The target was an acyl carrier protein from Chloroflexota.

Target sequence: MSAVEDTVKDIVVKIVHCEREILKPEATFQDMKADSLDMVQVLVALEDEFGIEIPDEDAQKFKNFGDFVSYVEARVAEKKGNA

Starting nanobody, numbered sequentially along the chain: QVQLVESGGGVVQPGRSLRLSCAASGFISDFAIMGWYRQAPGKQRELVASIDLISERTNYADSVKGRFTISRDNSKNTMYLQMNSLKPEDTAVYYCAKEDLGKYSPSDTYWGQGTQVTVSS

Computed backbone of the complex, before any changes:
């Protein structure tokens, strides 16, 4: 589990109030019991934490937690690579 | 721009059923709550049923619980209201609404033009 994934799990648990153990790559937003406001708040928190942008149009394509983590990992890697 | 078009309204006898549809077009955000509202003459518009597009959690007005069901067809961007055991008190114009919650958009509520439901003998 990457440091990015671990941090994403912390943020999701804090905002959504789901059990950390359900945050497997295949977990859907319904599995997490996250609603629309929860997800928007998670996105804002992730942008702040990692200093990245996650446009709504990209976030709408996520099907599960694994997509979410992979997207954040890629954006963090891009930010480091631009340096 | 989001456009909502209701259909399925009509005149029916008490005890009958109707199914309302709300077709959404334009750029559609899933970070949203969709719902059905109704307004009878001389009354305030009231929430009938809602569904959060992420969680799919539903809410219903007490007056329609057990009789009405909100649902969504994700493949068609269409929301439905199944109305069973209709009563004269259900007579109203029914509106589809979408409350967008996306962080890069202003919080906006989009409304359809409404479809009339009349329940009378």
């Amino acid at each position: 589990m990457s440091a990015v994934e671990d941090t994403v799990k912390d943020i999701v648990v804090k905002i959504v109030h789901c059990e950390r153990e359900i945050l497997k790559p295949e977990a859907t937003f319904q599995d997490m019991k996250a609603d629309s406001l929860d997800m928007v708040q998670v996105l804002v928190a992730l942008e702040d934490e990692f200093g990245i942008e996650i446009p709504d149009e990209d976030a709408q394509k996520f099907k599960n937690f694994g997509d979410f983590v992979s997207y954040v990992e890629a954006r963090v890697a891009e930010k480091k690579g631009n340096a | 721009q989001v456009q909502l078009v209701e259909s399925g309204g009509g005149v029916v006898q008490p005890g009958r059923s109707l199914r309302l549809s709300c077709a959404a077009s334009g750029f559609i955000s899933d970070f949203a709550i969709m719902g059905w509202y109704r307004q009878a003459p001389g009354k305030q518009r009231e929430l009938v049923a809602s569904i959060d597009l992420i969680s799919e959690r539903t809410n219903y007005a007490d007056s329609v619980k057990g009789r009405f069901t909100i649902s969504r067809d994700n493949s068609k961007n269409t929301m439905y209201l199944q109305m069973n055991s209709l009563k004269p008190e259900d007579t109203a114009v029914y509106y589809c609404a979408k409350e967008d919650l996306g962080k890069y958009s202003p919080s906006d509520t989009y409304w359809g033009q409404g479809t009339q439901v009349t329940v009378s003998s």

All structures and effects on binding described here were computed, and none was tested by experiment.

## Candidate 1: Tyr101

The first candidate carried tyrosine in place of Leu101, a residue in the binder's CDR3 loop that rested against target Ser36. Its predicted binding strength grew relative to the starting design, and it became the current lead. Tyr101 reached target Leu37 and Val40 as well as Ser36, while the backbone of binder Asp30 gained a hydrogen bond to that serine. Covering more nonpolar surface probably helped.

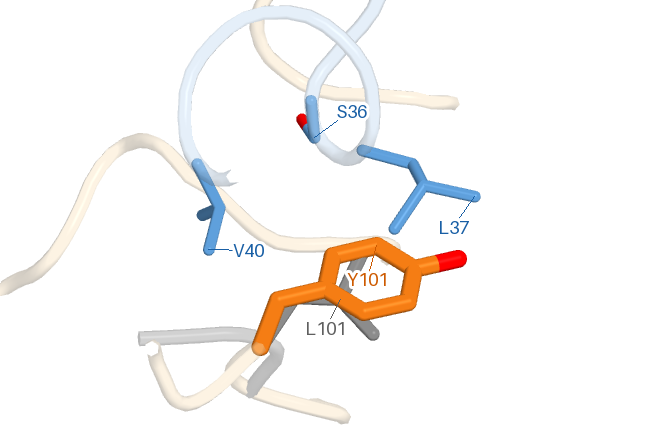
Tyrosine (orange) in place of Leu101 (gray), with target Ser36, Leu37 and Val40 (blue). Throughout, dashed lines are the polar contacts of just the one model drawn; the discussion ignores those that don't recur across predictions.

## Candidate 2: Leu31

Leucine was put in place of Phe31, whose ring extended from CDR1 to target Met39, Val40, Leu43, Ala59 and Gln60. Modelled with the target, this variant seemed a far weaker binder than the current lead and was dropped. No reliable binding arrangement emerged. Leucine is hydrophobic too, but may have been too small to fill this space between helices.

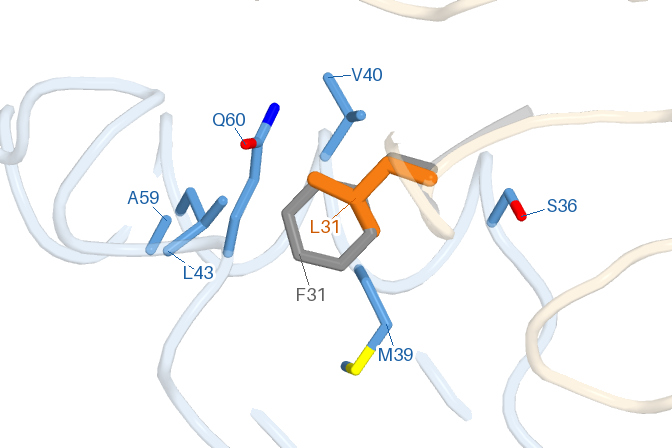
Leucine in place of Phe31, with target Met39, Val40, Leu43, Ala59 and Gln60.

## Candidate 3: Asn31

Asparagine in place of Phe31 offered a small amide to the same largely nonpolar patch. The prediction placed it far below the current lead, so phenylalanine stayed. The complex was again uncertain, but a short polar side chain would be expected to replace little of the ring's hydrophobic packing.

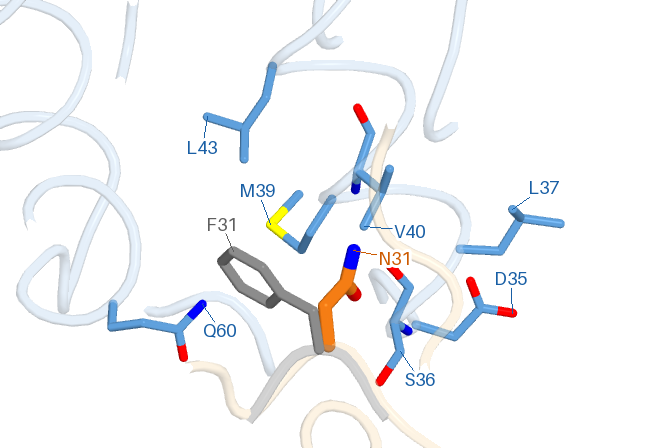
Asparagine in place of Phe31, overlaid on the earlier design's pose, with target Met39, Val40, Leu43 and Gln60.

## Candidate 4: Asp103

Aspartate in place of Lys103 reversed a charge in CDR3. The lysine formed salt bridges with target Glu47 and Asp56, lay along Val40, Val44 and Glu47, and hydrogen-bonded to the backbone of target Ile54. The computed effect, judged against the current lead, was a reduction in binding, and lysine was retained. Asp103 only grazed target Asp56. It was probably both too short for the site and repelled by its acidic residues.

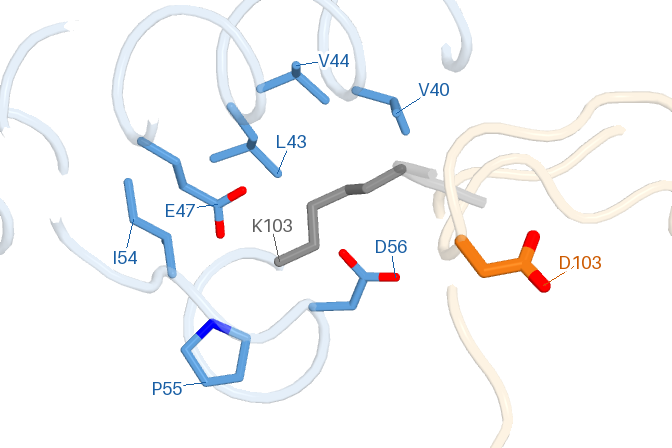
Aspartate in place of Lys103, with target Val40, Val44, Glu47, Ile54 and Asp56.

## Candidate 5: Val101

Valine in place of Tyr101 removed the ring that covered target Ser36, Leu37 and Val40. With this mutation, predicted binding held about steady, and the lead kept its tyrosine. Valine touched the same residues, although binder Asp30 lost its bond to target Ser36 and binder Lys103 its packing against target Glu47. Covering the patch apparently mattered more than having an aromatic ring.

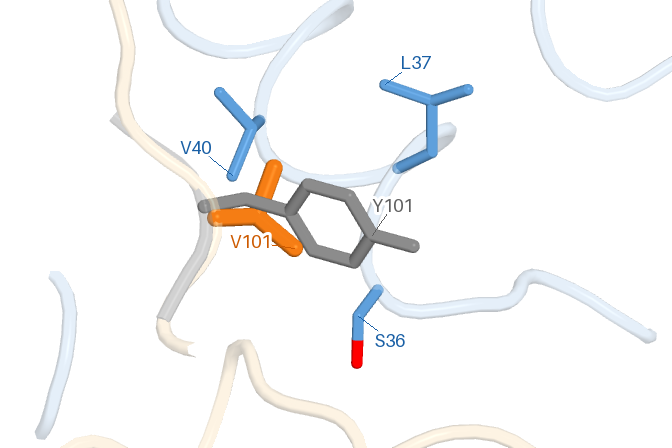
Valine in place of Tyr101, with target Ser36, Leu37 and Val40.

## Candidate 6: Gln52

In CDR2, glutamine was put in place of Asp52. The aspartate sat against target Asp35, despite their like charges, and hydrogen-bonded to the side chain and backbone of target Ser36. The variant was expected to bind far less avidly than the current lead and was discarded. Its position on the target could not be established. The short aspartate's hydrogen bonds may have been worth more than any relief from repulsion.

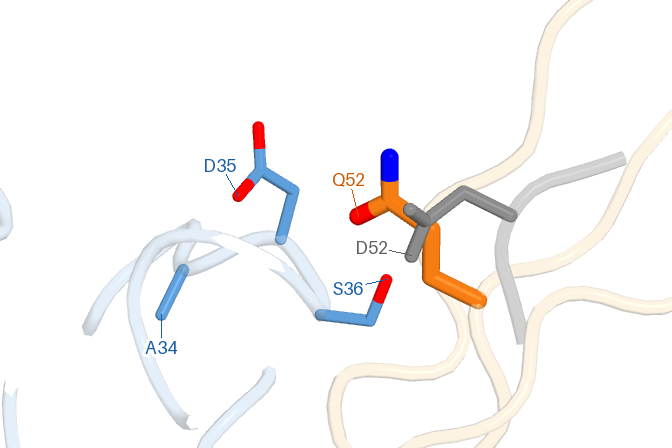
Glutamine in place of Asp52, with target Ala34, Asp35 and Ser36.

## Candidate 7: Val104

Valine in place of Tyr104 shortened a CDR3 residue that leaned on target Val44 and Glu47 and hydrogen-bonded to the latter. Predicted binding strength shrank, leaving the current lead unchanged. Valine made no lasting contact, and packing was also lost between binder Tyr101 and target Val40, and between binder Lys103 and target Glu47. Tyr104 therefore seemed to help seat the surrounding loop.

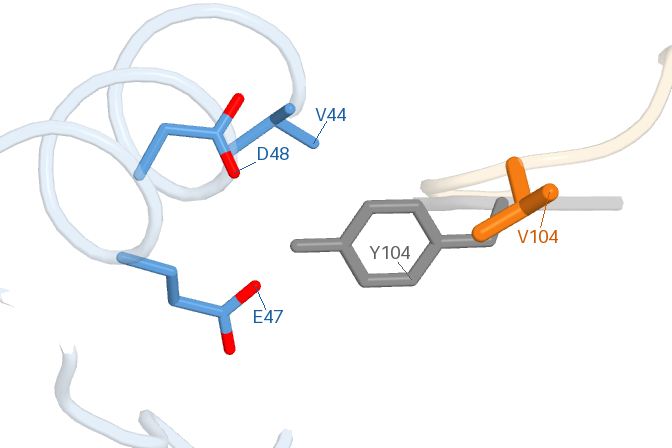
Valine in place of Tyr104, with target Val44, Glu47 and Asp48.

## Candidate 8: Lys30

Lysine was put in place of Asp30, a CDR1 residue whose backbone hydrogen-bonded to target Ser36. In the modelled complex this variant appeared to be a stronger binder, and it became the current lead. The backbone of Lys30 bonded to target Gln60 instead, while its side chain lay against that residue and bonded to the backbone of target Gln60 and Phe62. A long side chain ending in an amine likely suited these backbone carbonyls, to which aspartate could not donate hydrogen bonds.

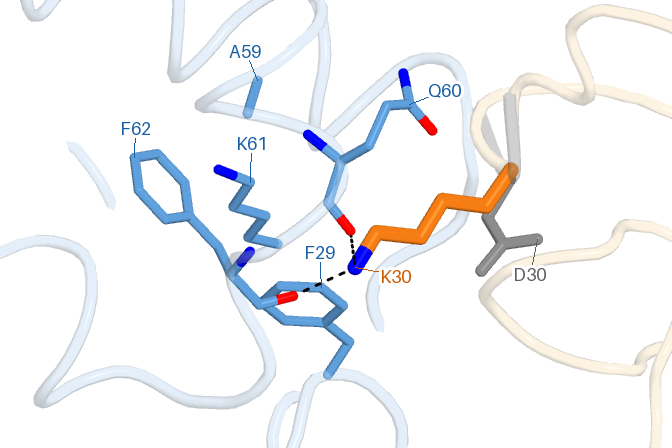
Lysine in place of Asp30, with target Gln60, Lys61 and Phe62.

## Candidate 9: Ala55

Alanine in place of Ser55 removed the hydroxyl from a CDR2 residue touching target Asp35. The calculation placed it about level with the current lead, which kept serine. Alanine preserved the contact, suggesting that the hydroxyl contributed little.

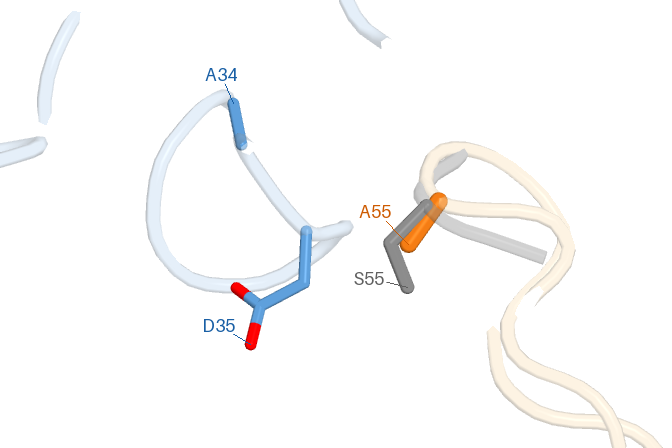
Alanine in place of Ser55, with target Ala34 and Asp35.

## Candidate 10: Tyr30

Tyrosine in place of Lys30 removed the amine that bonded to the target backbone at Gln60 and Phe62. The predicted effect was weaker binding than that of the current lead, so lysine remained. Tyr30 kept only the bond from its own backbone to target Gln60, and binder Phe27 lost contact with that glutamine. The rigid ring presumably could not position a donor as the flexible lysine had.

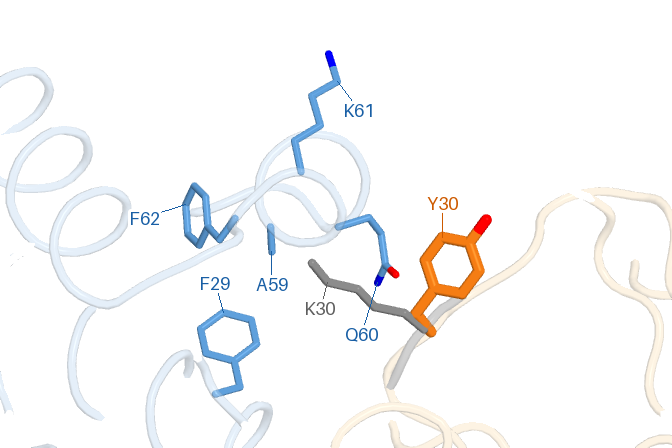
Tyrosine in place of Lys30, with target Gln60, Lys61 and Phe62.

## Candidate 11: Tyr55

Tyrosine in place of Ser55 set a large ring where the serine had met target Asp35. With this change, modelled binding became far looser than the current lead's, and the candidate was set aside. Tyr55 touched target Gln30, Lys33 and Ala34 as well as Asp35. Wider contact need not mean a better fit, and the bulk may have crowded CDR2 against the target.

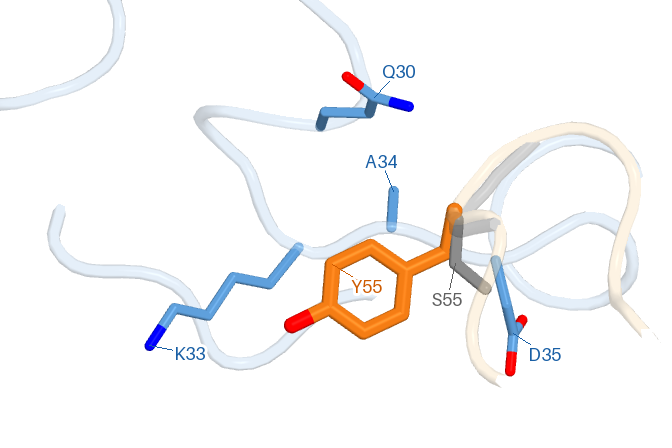
Tyrosine in place of Ser55, with target Gln30, Lys33, Ala34 and Asp35.

## Candidate 12: Gly56

Glycine in place of Glu56 removed a CDR2 side chain that touched and hydrogen-bonded to target Gln30. This binder was expected to bind about as avidly as the current lead and was not carried forward. Glycine made no consistent contact, so the glutamate's bond was probably worth little, as is common where water competes for polar groups.

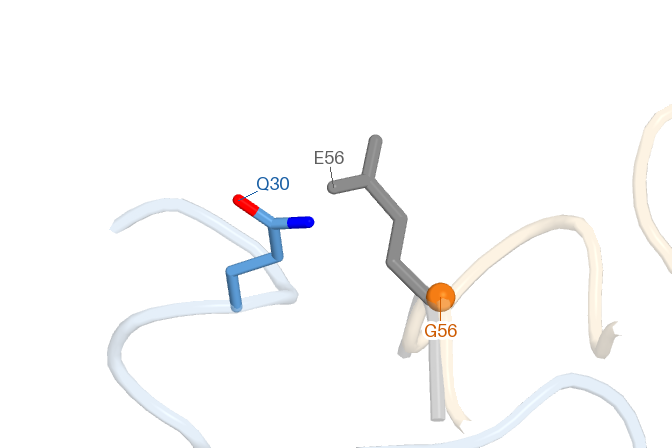
Glycine in place of Glu56, with target Gln30.

## Candidate 13: Leu31 alongside Lys30

Leucine in place of Phe31 was tried in the lead that now carried Lys30, where the ring still met target Met39, Val40, Leu43, Ala59 and Gln60. Computed binding strength fell sharply, and the mutation was rejected. Leucine reached only target Met39 and Val40, supporting the inference that it could not span the patch.

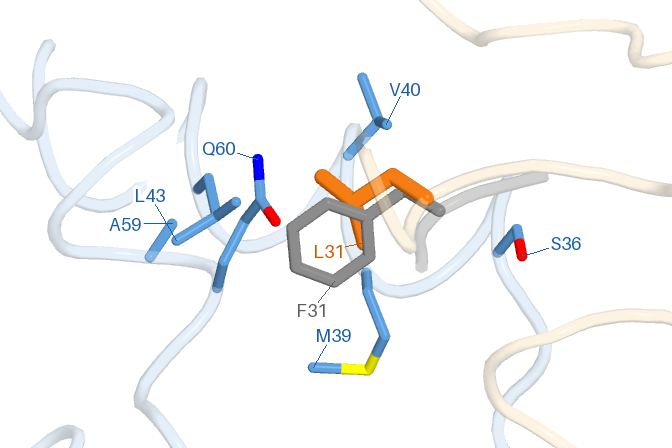
Leucine in place of Phe31, with target Met39, Val40, Leu43, Ala59 and Gln60.

## Candidate 14: Gln55

Glutamine in place of Ser55 lengthened the polar side chain beside target Asp35. As modelled, the variant seemed a far weaker binder than the current lead, and serine stayed. Gln55 spread over target Lys33, Ala34 and Asp35. Since alanine was tolerated while tyrosine and glutamine were not, size was the likeliest constraint.

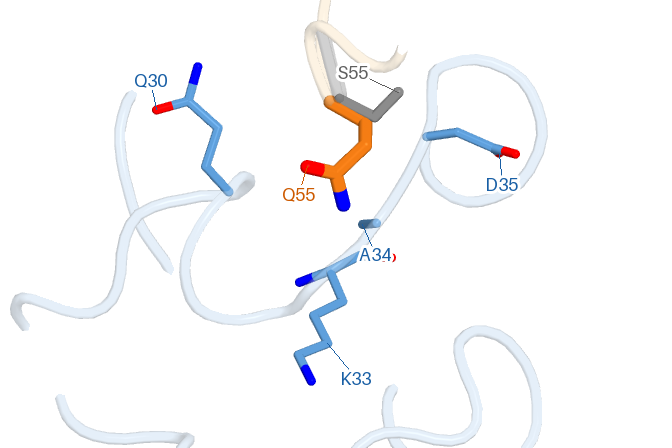
Glutamine in place of Ser55, with target Gln30, Lys33, Ala34 and Asp35.

## Candidate 15: Leu102

Leucine was put in place of Gly102, a CDR3 residue that only brushed target Val40. The prediction placed this candidate above the current lead, which it replaced. Leu102 also made just a glancing contact with that valine, so the contacts did not explain the gain. Replacing a flexible glycine may have steadied the loop.

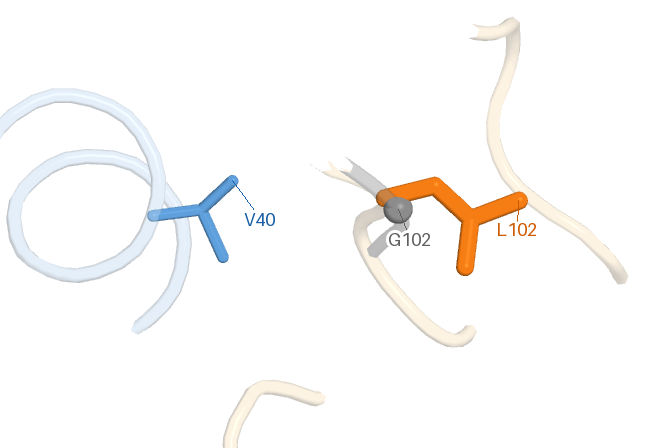
Leucine in place of Gly102, with target Val40.

## Candidate 16: Leu31 alongside Leu102

Leucine in place of Phe31 was introduced into this new lead, again removing the ring from target Met39, Val40, Leu43, Ala59 and Gln60. The computed effect was a large reduction in binding, and phenylalanine was kept. Leu31 touched only target Val40, and binder Lys30 lost its packing on target Gln60 and its bonds to the backbone of Gln60 and Phe62. The ring may thus also have held its neighbour in position.

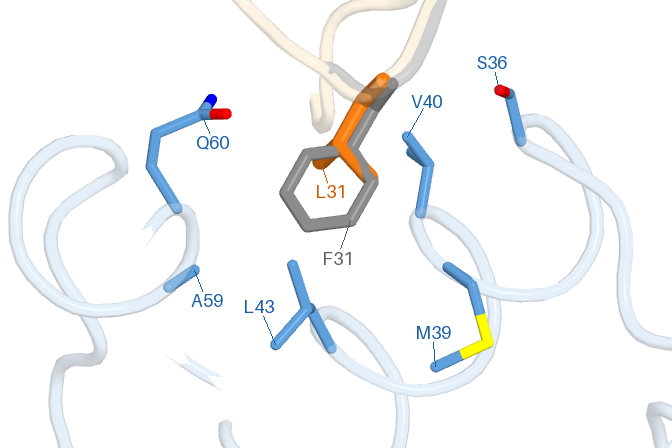
Leucine in place of Phe31, with target Met39, Val40, Leu43, Ala59 and Gln60.

## Candidate 17: Gln54

Glutamine was put in place of the binder's Ile54, which nestled in CDR2 against target Phe29, Asp35, Ser36 and Met39. Predicted binding loosened greatly, and the current lead stood. The variant had no dependable placement on the target. A polar amide was probably a poor partner for the target's phenylalanine and methionine.

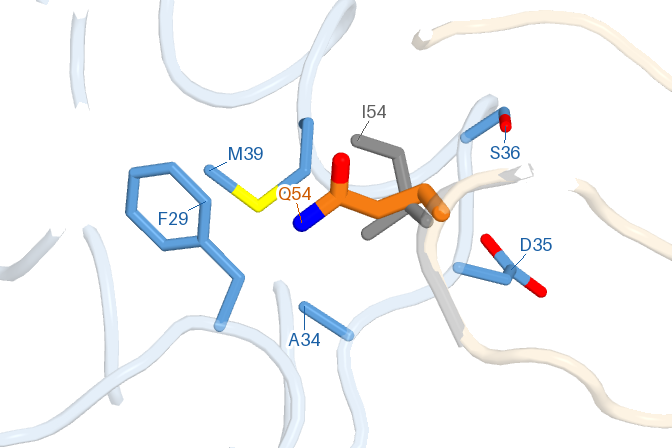
Glutamine in place of binder Ile54, with target Phe29, Asp35, Ser36 and Met39.

## Candidate 18: Trp54

Tryptophan in place of binder Ile54 presented a much larger hydrophobic group to the same target residues. The variant was expected to bind less avidly than the current lead and was not adopted. Trp54 kept target Phe29, Ser36 and Met39 but exchanged Asp35 for Gln60. Binder Phe27 lost contact with target Gln60, and binder Lys30 lost its bonds to the backbone of target Gln60 and Phe62. New hydrogen bonds, from the Lys30 backbone to target Ser36 and from binder Arg57 to the backbone of target Lys33, apparently did not compensate. Hydrophobicity may explain why tryptophan cost less than glutamine, while its bulk likely displaced CDR1.

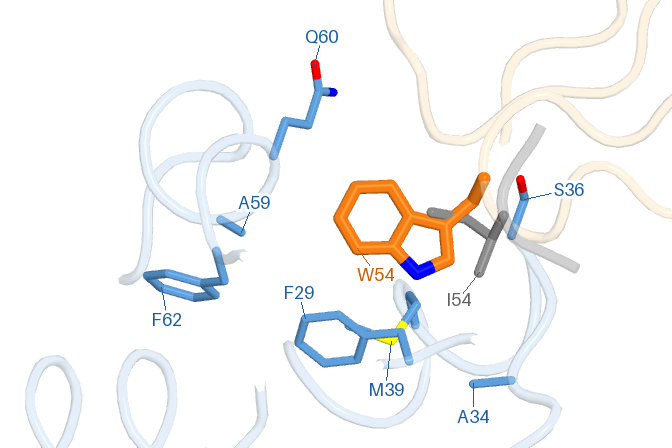
Tryptophan in place of binder Ile54, with target Phe29, Ser36, Met39, Gln60 and Phe62.

## What the predictions favored

The best design overall carried tyrosine in place of Leu101, lysine in place of Asp30 and leucine in place of Gly102. It was predicted to bind far better than the starting nanobody, with a confidently modelled interface.

Final sequence: QVQLVESGGGVVQPGRSLRLSCAASGFISKFAIMGWYRQAPGKQRELVASIDLISERTNYADSVKGRFTISRDNSKNTMYLQMNSLKPEDTAVYYCAKEDYLKYSPSDTYWGQGTQVTVSS

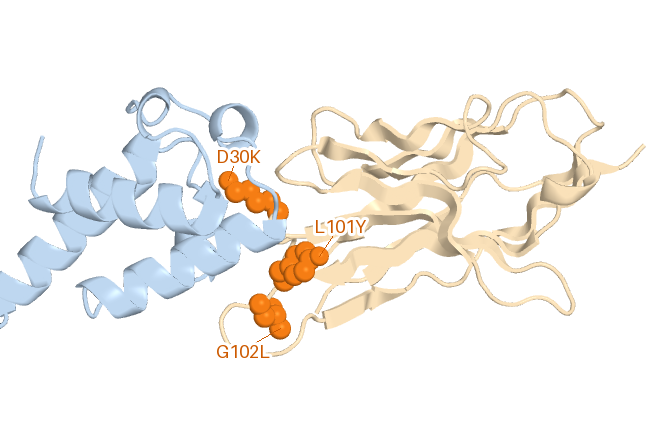
The final complex, with the target in pale blue, the binder in pale orange and the side chains that differ from the start as orange spheres.

The predictions favored a binder that covered the target's nonpolar surface with well-fitted side chains and placed polar groups around them. In CDR1, this meant phenylalanine at position 31, against the patch around target Met39, Val40 and Leu43, and lysine at 30 to reach the target backbone. In CDR2, it meant aspartate at 52 to bond with target Ser36, a medium-sized hydrophobic residue such as isoleucine at 54, and a small residue at 55. The side chain at 56 appeared dispensable.

In CDR3, either tyrosine or valine served at 101, and leucine was preferred to glycine at 102 for reasons that remained unclear. Position 103 favored a long, positive side chain facing target Glu47 and Asp56, supported by tyrosine at 104.

The changes to avoid in the binder, by these predictions, were a smaller or polar residue at 31, glutamine at 52 or 54, added bulk at 54 or 55, a negative charge at 103, and loss of the reach and hydrogen bonding of Lys30 or Tyr104.